# Design review: a minibinder against a Bacillus GNAT acetyltransferase

The binder covers a patch of a Bacillus GNAT-family acetyltransferase made up of several helices, a long loop and neighboring strands. This surface mixes aromatic and aliphatic side chains with polar and charged ones.

Target sequence: MGNYQNISFKKAEEKDLDFLFKLYTSDEVVEQALSPDIKLNNPENLLDTIEFLRDESNGALYIVKNHTKPIGVGIIYDYSKFHQRAKIGISLLKDCTNEGFGSVIFNFLMEKLKEKEAIIKISAEVFEYNPLAIRFIEKKGFINECTFQKHIKKNNQFYDFKIYSTWLT

Starting binder, 67 residues: MARKITIEDFDPSSPGYAALVAVDENDDLTEEEKEEAAQLVLFLTRIMGSSDSIVKIVLRWLRRRRR

All structures and all changes in binding described here come from computation, and none has been checked by measurement. Each variant is built on the template, the best design up to that point, and compared with it. Mutated residues always belong to the binder.

## 1. Glu36 and Ser50

Glutamine goes in place of Glu36, which hydrogen-bonds to target Asn42 and Asn45, and lysine in place of Ser50, which grazes target Asp78. Predicted binding is greatly reduced. No reliable complex emerges, and either mutation could be responsible.

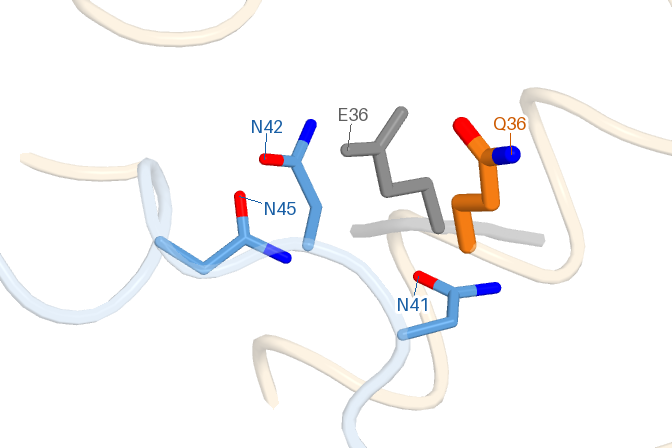
Glutamine in place of Glu36 near target Asn41, Asn42 and Asn45, with the old side chain gray, the new one orange and target residues blue. In every panel, a dashed line is a polar contact in that particular model; the text goes by what most predictions agree on, which may be fewer bonds.

## 2. Lys56 and Trp61

In the third helix, arginine stands in place of Lys56, which rests on target Phe52, and leucine in place of Trp61, which hydrogen-bonds to target Asn45. Predicted affinity is far lower, and the binder's placement becomes uncertain. Leucine cannot make the indole's hydrogen bond, a possible cause that this pair does not isolate.

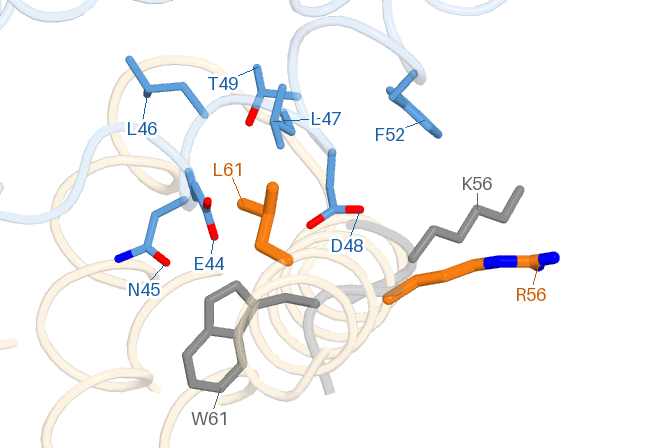
Arg56 and Leu61, overlaid on the template's pose, with target residues Glu44 to Thr49 and Phe52.

## 3. Asp24 and Ser50

This variant has tyrosine in place of Asp24, a first-helix residue with no steady target contact, and glycine in place of Ser50, at the edge of target Asp78. It is far inferior by the score and yields no dependable pose. The sparse original contacts do not explain why.

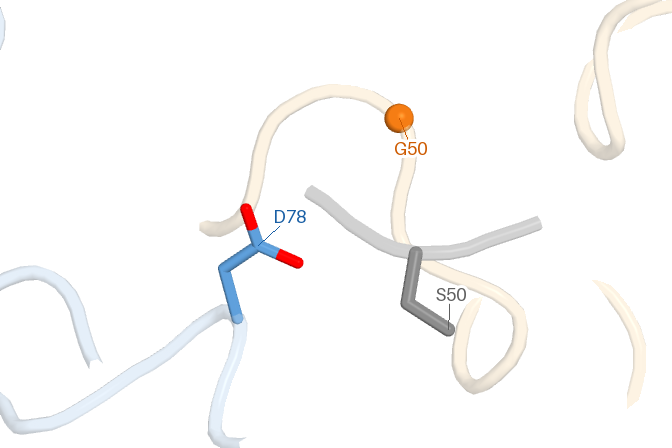
Glycine in place of Ser50, overlaid on the template's pose, near target Asp78.

## 4. Arg46 and Arg65

Tryptophan goes in place of Arg46, and glutamine in place of Arg65, which has no lasting target contact. Arg46, in the second helix, pairs with target Glu125, bonds to the backbone of Ala33 and Leu34, and packs against Phe127 and Phe161. Predicted binding is much weaker, with no credible placement. A rigid indole may fit poorly here, although the second mutation clouds that inference.

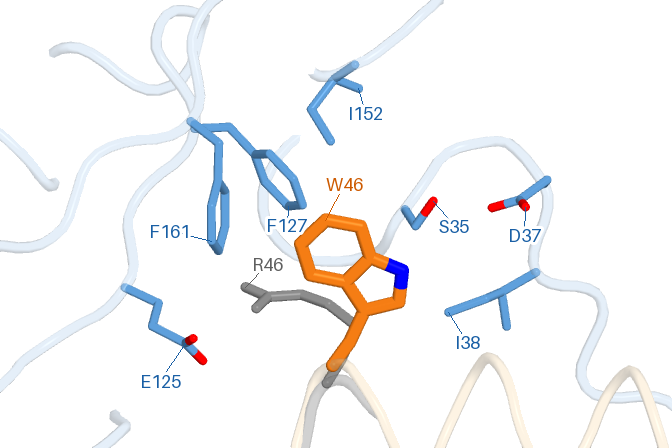
Tryptophan in place of Arg46 among target Ser35, Asp37, Ile38, Glu125, Phe127 and Phe161.

## 5. Ala2, Glu36 and Gln39

The mutations are lysine in place of Ala2, aspartate in place of Glu36 and glutamate in place of Gln39. Ala2 has no steady contact, Glu36 bonds to target Asn42 and Asn45, and Gln39 to the backbone of target Lys39. Predicted binding is reduced.

The binder shifts: Glu39 reaches the backbone of target Asn41 and Asn42, Asp36 holds target Asn45 only through a backbone bond, and Lys2 finds no partner. Arg46 loses its bonds to the target backbone, which may contribute to the decline.

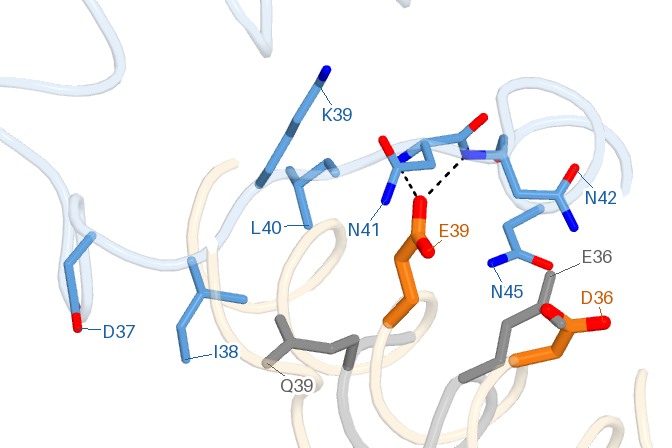
Asp36 and Glu39 beside target residues Asp37 to Asn42 and Asn45.

## 6. Phe43 and Arg60

Tryptophan is put in place of Phe43, which sits among target Tyr24, Leu34, Leu40 and Leu46, and valine in place of Arg60, which lies against target Asp48. The pair is computed to be strongly unfavorable, and no trustworthy pose is found. The larger ring may crowd the pocket, or removing a positive charge near an aspartate may be costly.

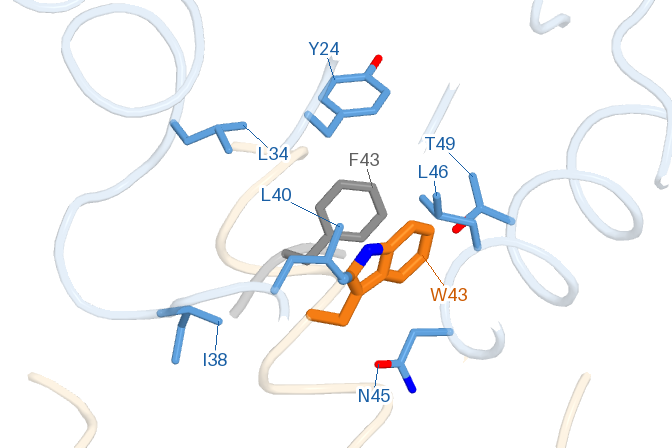
Tryptophan in place of Phe43 with target Tyr24, Leu34, Ile38, Leu40 and Leu46.

## 7. Gln39

The only mutation is glutamate in place of Gln39, whose partner is target Lys39. Predicted affinity is lower. The pose moves again, and Glu39 bonds to the backbone of target Asn41 and Asn42 while Glu36 loses its hold on target Asn42 and Asn45. The new bonds apparently do not repay that loss.

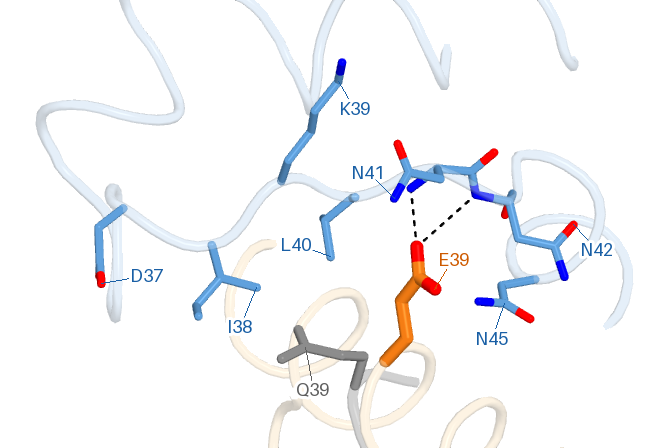
Glutamate in place of Gln39 near target Lys39, Leu40, Asn41, Asn42 and Asn45.

## 8. Gln39 and Leu44

Glutamate in place of Gln39, beside target Lys39, now comes with alanine in place of Leu44, which packs against target Thr49. Predicted binding is improved, and this variant becomes the template.

In the shifted pose, Ala44 only brushes target Thr49. Glu39 bonds to the backbone of target Asn41 and Asn42 and also to Asn45, taking over partners that Glu36 gives up. Since glutamate alone is computed to be unfavorable, trimming Leu44 makes the difference in this background, probably by letting the helix settle closer.

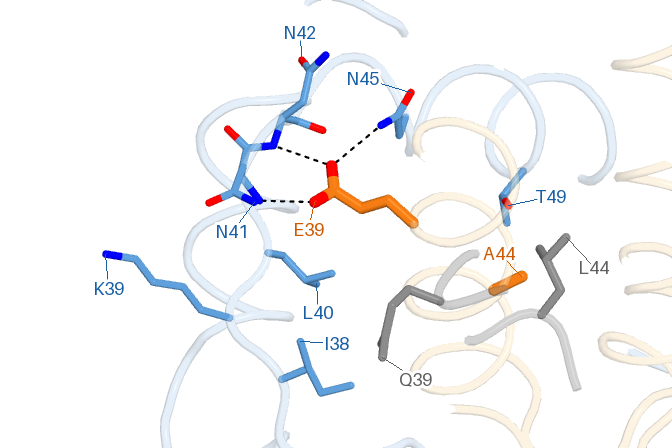
Glu39 and Ala44 with target Leu40, Asn41, Asn42, Asn45 and Thr49.

## 9. Leu42

Alanine goes in place of Leu42, which in the current pose lies against target Ser35, Pro36 and Leu40. Predicted binding is stronger, and the mutation is carried forward. Ala42 still touches target Pro36 and Leu40 and adds a backbone hydrogen bond to Ser35. A methyl group seems to fill this space while allowing the loop a close approach.

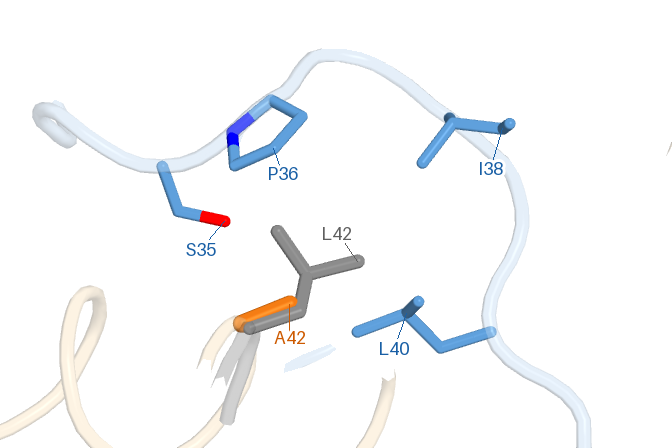
Alanine in place of Leu42 against target Ser35, Pro36, Ile38 and Leu40.

## 10. Thr45

This variant carries tyrosine in place of Thr45, a second-helix neighbor of target Leu34 and Ser35. It is inferior by the score. Tyr45 keeps target Ser35 but loses Leu34, suggesting that the ring is too bulky to nestle against the loop.

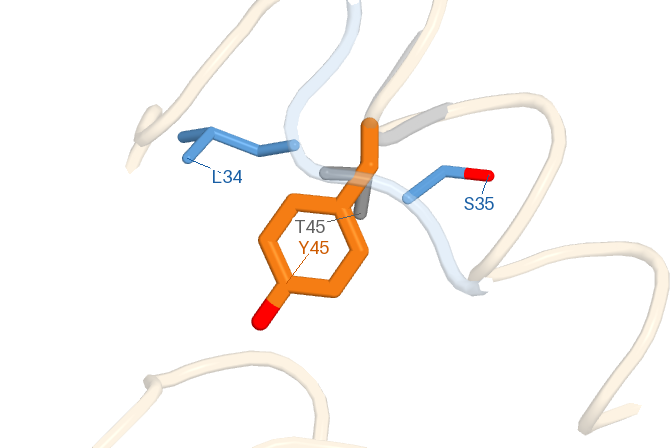
Tyrosine in place of Thr45 beside target Leu34 and Ser35.

## 11. Arg46

Leucine stands in place of Arg46, which now hydrogen-bonds to target Ser35 and the backbone of Tyr24, Pro36 and Ile38. Predicted binding is essentially unchanged, so the template stays. Leu46 packs against target Tyr24, Val29 and Leu34, and binder Arg3 gains a salt bridge to target Asp37. These gains appear to offset the lost hydrogen bonds.

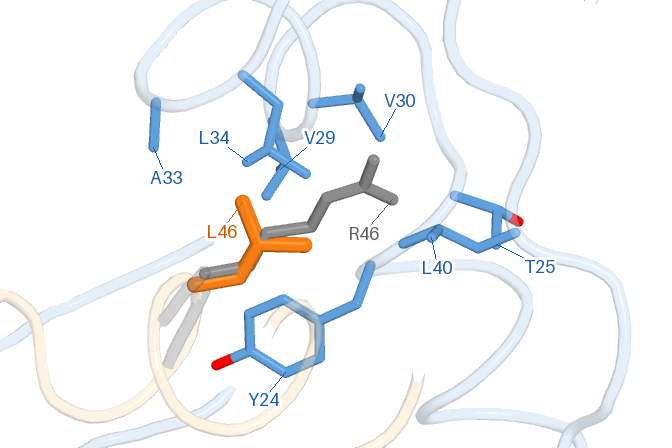
Leucine in place of Arg46 among target Tyr24, Val29, Val30, Ala33 and Leu34.

## 12. Gly49

Tryptophan goes in place of Gly49, a loop residue in faint contact with target Leu34 and Glu125. Predicted affinity is much lower, and the complex is no longer modelled with confidence. There may be no room for an indole, or the turn may need glycine's backbone freedom.

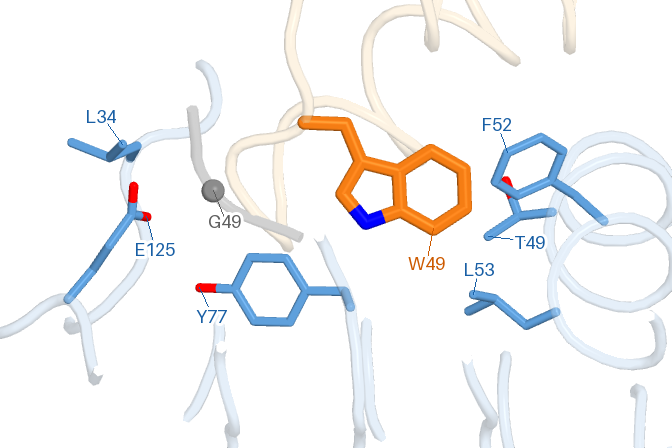
Trp49, overlaid on the template's pose, with target Leu34, Phe52, Leu53, Tyr77 and Glu125.

## 13. Ala42

The mutation is serine in place of Ala42, which touches target Pro36 and Leu40 and has a backbone bond to Ser35. It is computed to be unfavorable. Ser42 hydrogen-bonds to target Ser35 but loses Pro36. Taken with the leucine result, this suggests a site that prefers a side chain both small and nonpolar.

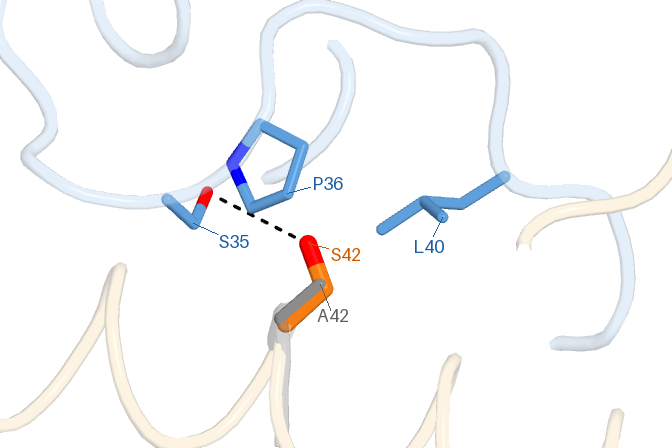
Serine in place of Ala42 near target Ser35, Pro36 and Leu40.

## 14. Ala2, Arg46 and Ser50

This variant combines lysine in place of Ala2, leucine in place of Arg46 and arginine in place of Ser50. Ala2 has no stable partner, Arg46 bonds to target Tyr24 and the loop around Ser35, and Ser50 bonds to target Glu125. Predicted affinity is higher, and all three mutations enter the template.

Lys2 forms a salt bridge with target Asp27 and lies along Asp37, Ile38 and Lys39, while binder Arg3 pairs its backbone with that loop. Leu46 packs against target Tyr24, Val30 and Leu34. Arg50 keeps a backbone bond to target Glu125 and reaches Phe161. Leucine alone is neutral, so the gain probably needs one or both new basic residues, though neither is isolated.

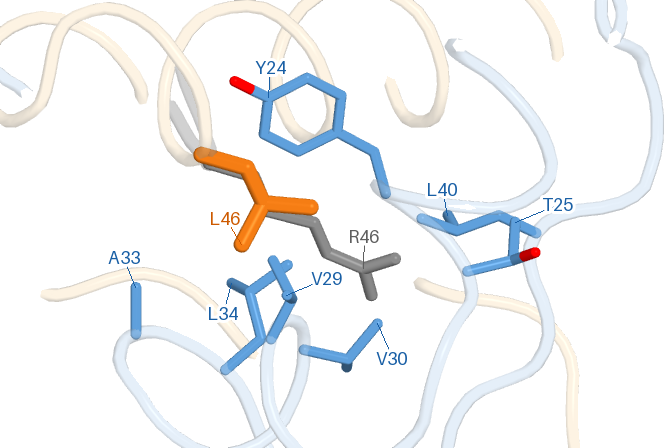
Leucine in place of Arg46 with target Tyr24, Thr25, Val30, Leu34 and Leu40.

## 15. Asp27

Proline goes in place of the binder's Asp27, a loop residue without steady target contact. Predicted binding is about the same, and the mutation is not kept. Pro27 also stays clear of the target, and the loop seems to tolerate it.

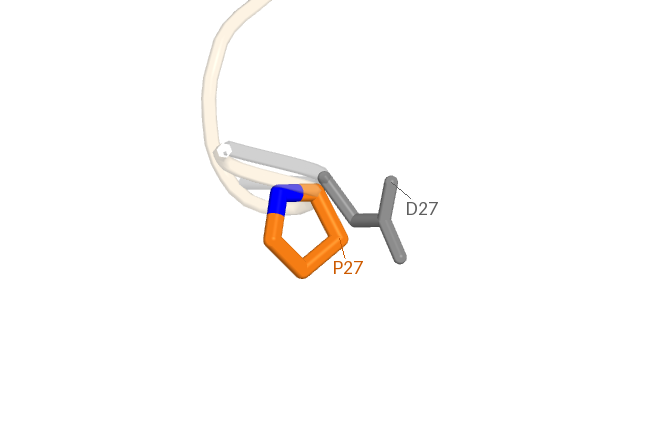
Proline in place of binder Asp27, with no target residue close enough to draw.

## 16. Ile5, Glu39 and Arg60

The mutations are tryptophan in place of Ile5, lysine in place of Glu39 and leucine in place of Arg60. Ile5 packs against target Leu34, Ile38 and Leu40, Glu39 bonds to target Asn41, Asn42 and Asn45, and Arg60 skims target Phe52. Predicted binding is sharply reduced, leaving no convincing pose. Lysine cannot accept hydrogen bonds as glutamate does, but the other mutations may matter too.

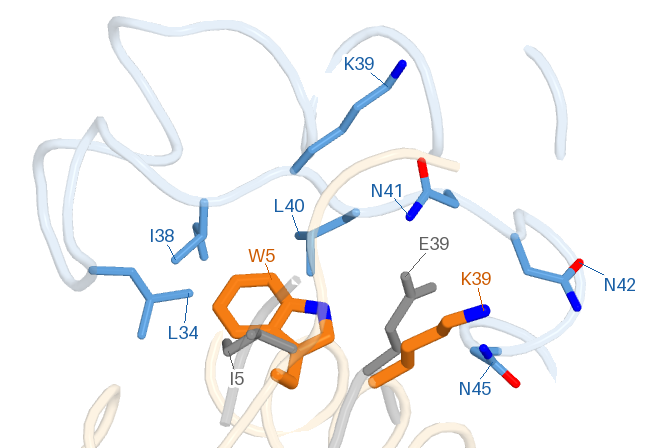
Trp5 and Lys39, overlaid on the template's pose, with target Leu34, Ile38, Leu40, Asn41, Asn42 and Asn45.

## 17. Phe43

Threonine stands in place of Phe43, now surrounded by target Phe21, Tyr24, Thr25, Leu40, Asn45 and Leu46. Predicted binding is far weaker. Thr43 bonds to the backbone of target Asn45 but packs only against target Leu46, and Glu39 loses part of its grip. A small polar side chain likely leaves the pocket underfilled.

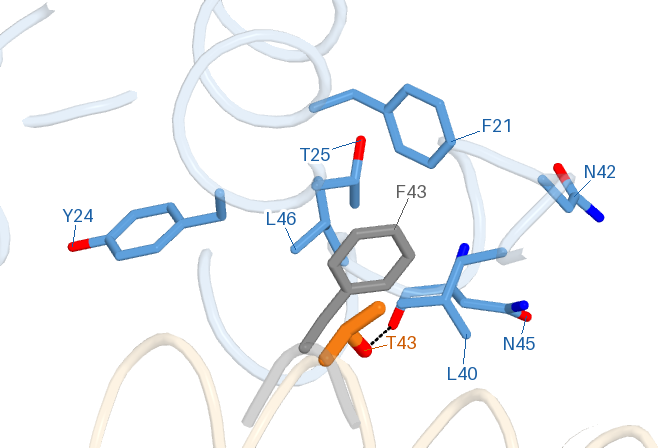
Threonine in place of Phe43 among target Phe21, Tyr24, Thr25, Leu40, Asn45 and Leu46.

## 18. Ile5 and Thr6

Valine goes in place of Ile5, which touches target Leu34, Ile38 and Leu40, and serine in place of Thr6, which has no regular partner. The variant is level with the template by the score and is not adopted. Val5 gives up target Leu34 but retains Ile38 and Leu40, which apparently suffices.

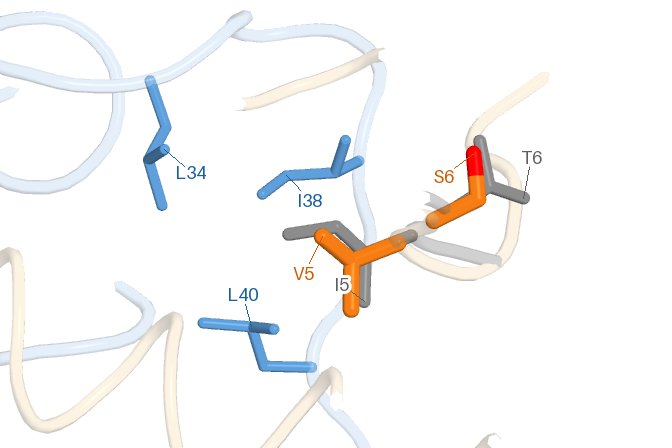
Val5 and Ser6 near target Leu34, Ile38 and Leu40.

## 19. Lys4 and Thr45

Proline is put in place of Lys4, which lightly touches target Lys39, and tyrosine in place of Thr45, now without steady target contact. The combination is computed to be highly unfavorable and gives no reliable pose. Tyrosine is already unfavorable on an earlier template, and proline could distort the backbone pairing of neighboring Arg3, but their shares are unknown.

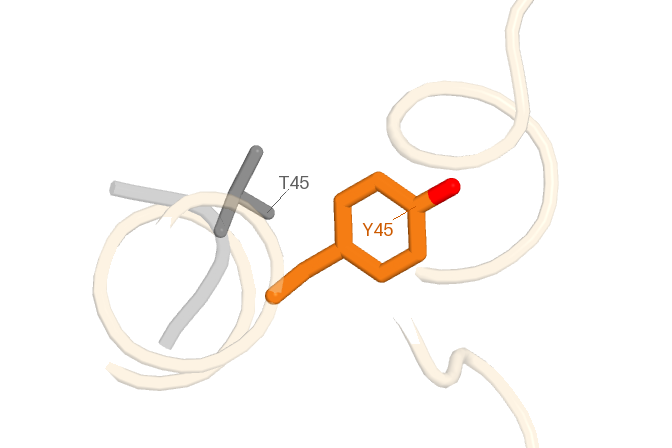
Tyrosine in place of Thr45, overlaid on the template's pose, with no target residue near enough to show.

## The resulting design

The best design is variant 14, far superior to the start by the score and with a confidently modelled interface. Its new residues are Lys2, Glu39, Ala42, Ala44, Leu46 and Arg50.

Final sequence: MKRKITIEDFDPSSPGYAALVAVDENDDLTEEEKEEAAELVAFATLIMGRSDSIVKIVLRWLRRRRR

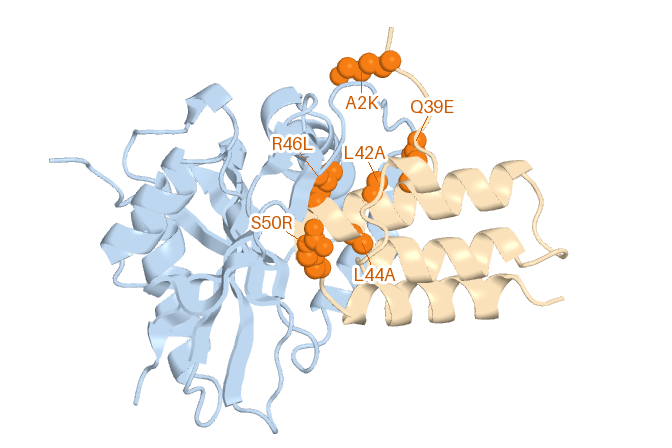
The whole final complex, with the target pale blue, the binder pale orange and side chains that differ from the start as orange spheres.

## What this target wants

The predictions favor a nonpolar core on the binder's second helix. Phe43 fills the pocket around target Phe21, Tyr24, Leu40 and Leu46, flanked by binder Leu46, Ile47 and Met48; arginine also serves at 46 where compared directly. Small residues suit the neighboring positions: alanine at 42, and alanine at 44 together with Glu39, which hydrogen-bonds to target Asn41, Asn42 and Asn45.

Around this core, the favored design lays its N-terminus along the target loop, with Lys2 near target Asp27, backbone pairing from Arg3, and isoleucine or valine at 5. Arg50 reaches target Glu125 and Phe161. On the third helix, Ile57 packs against target Phe52 and Arg64 pairs with target Asp48, though neither is varied here.

The predictions argue against threonine at 43, serine or leucine at 42, tyrosine at 45, tryptophan at 49, and Glu39 while Leu44 remains. Tryptophan at 5, 43 or 46, lysine at 39 and proline at 4 also warrant caution, although each appears only alongside other mutations.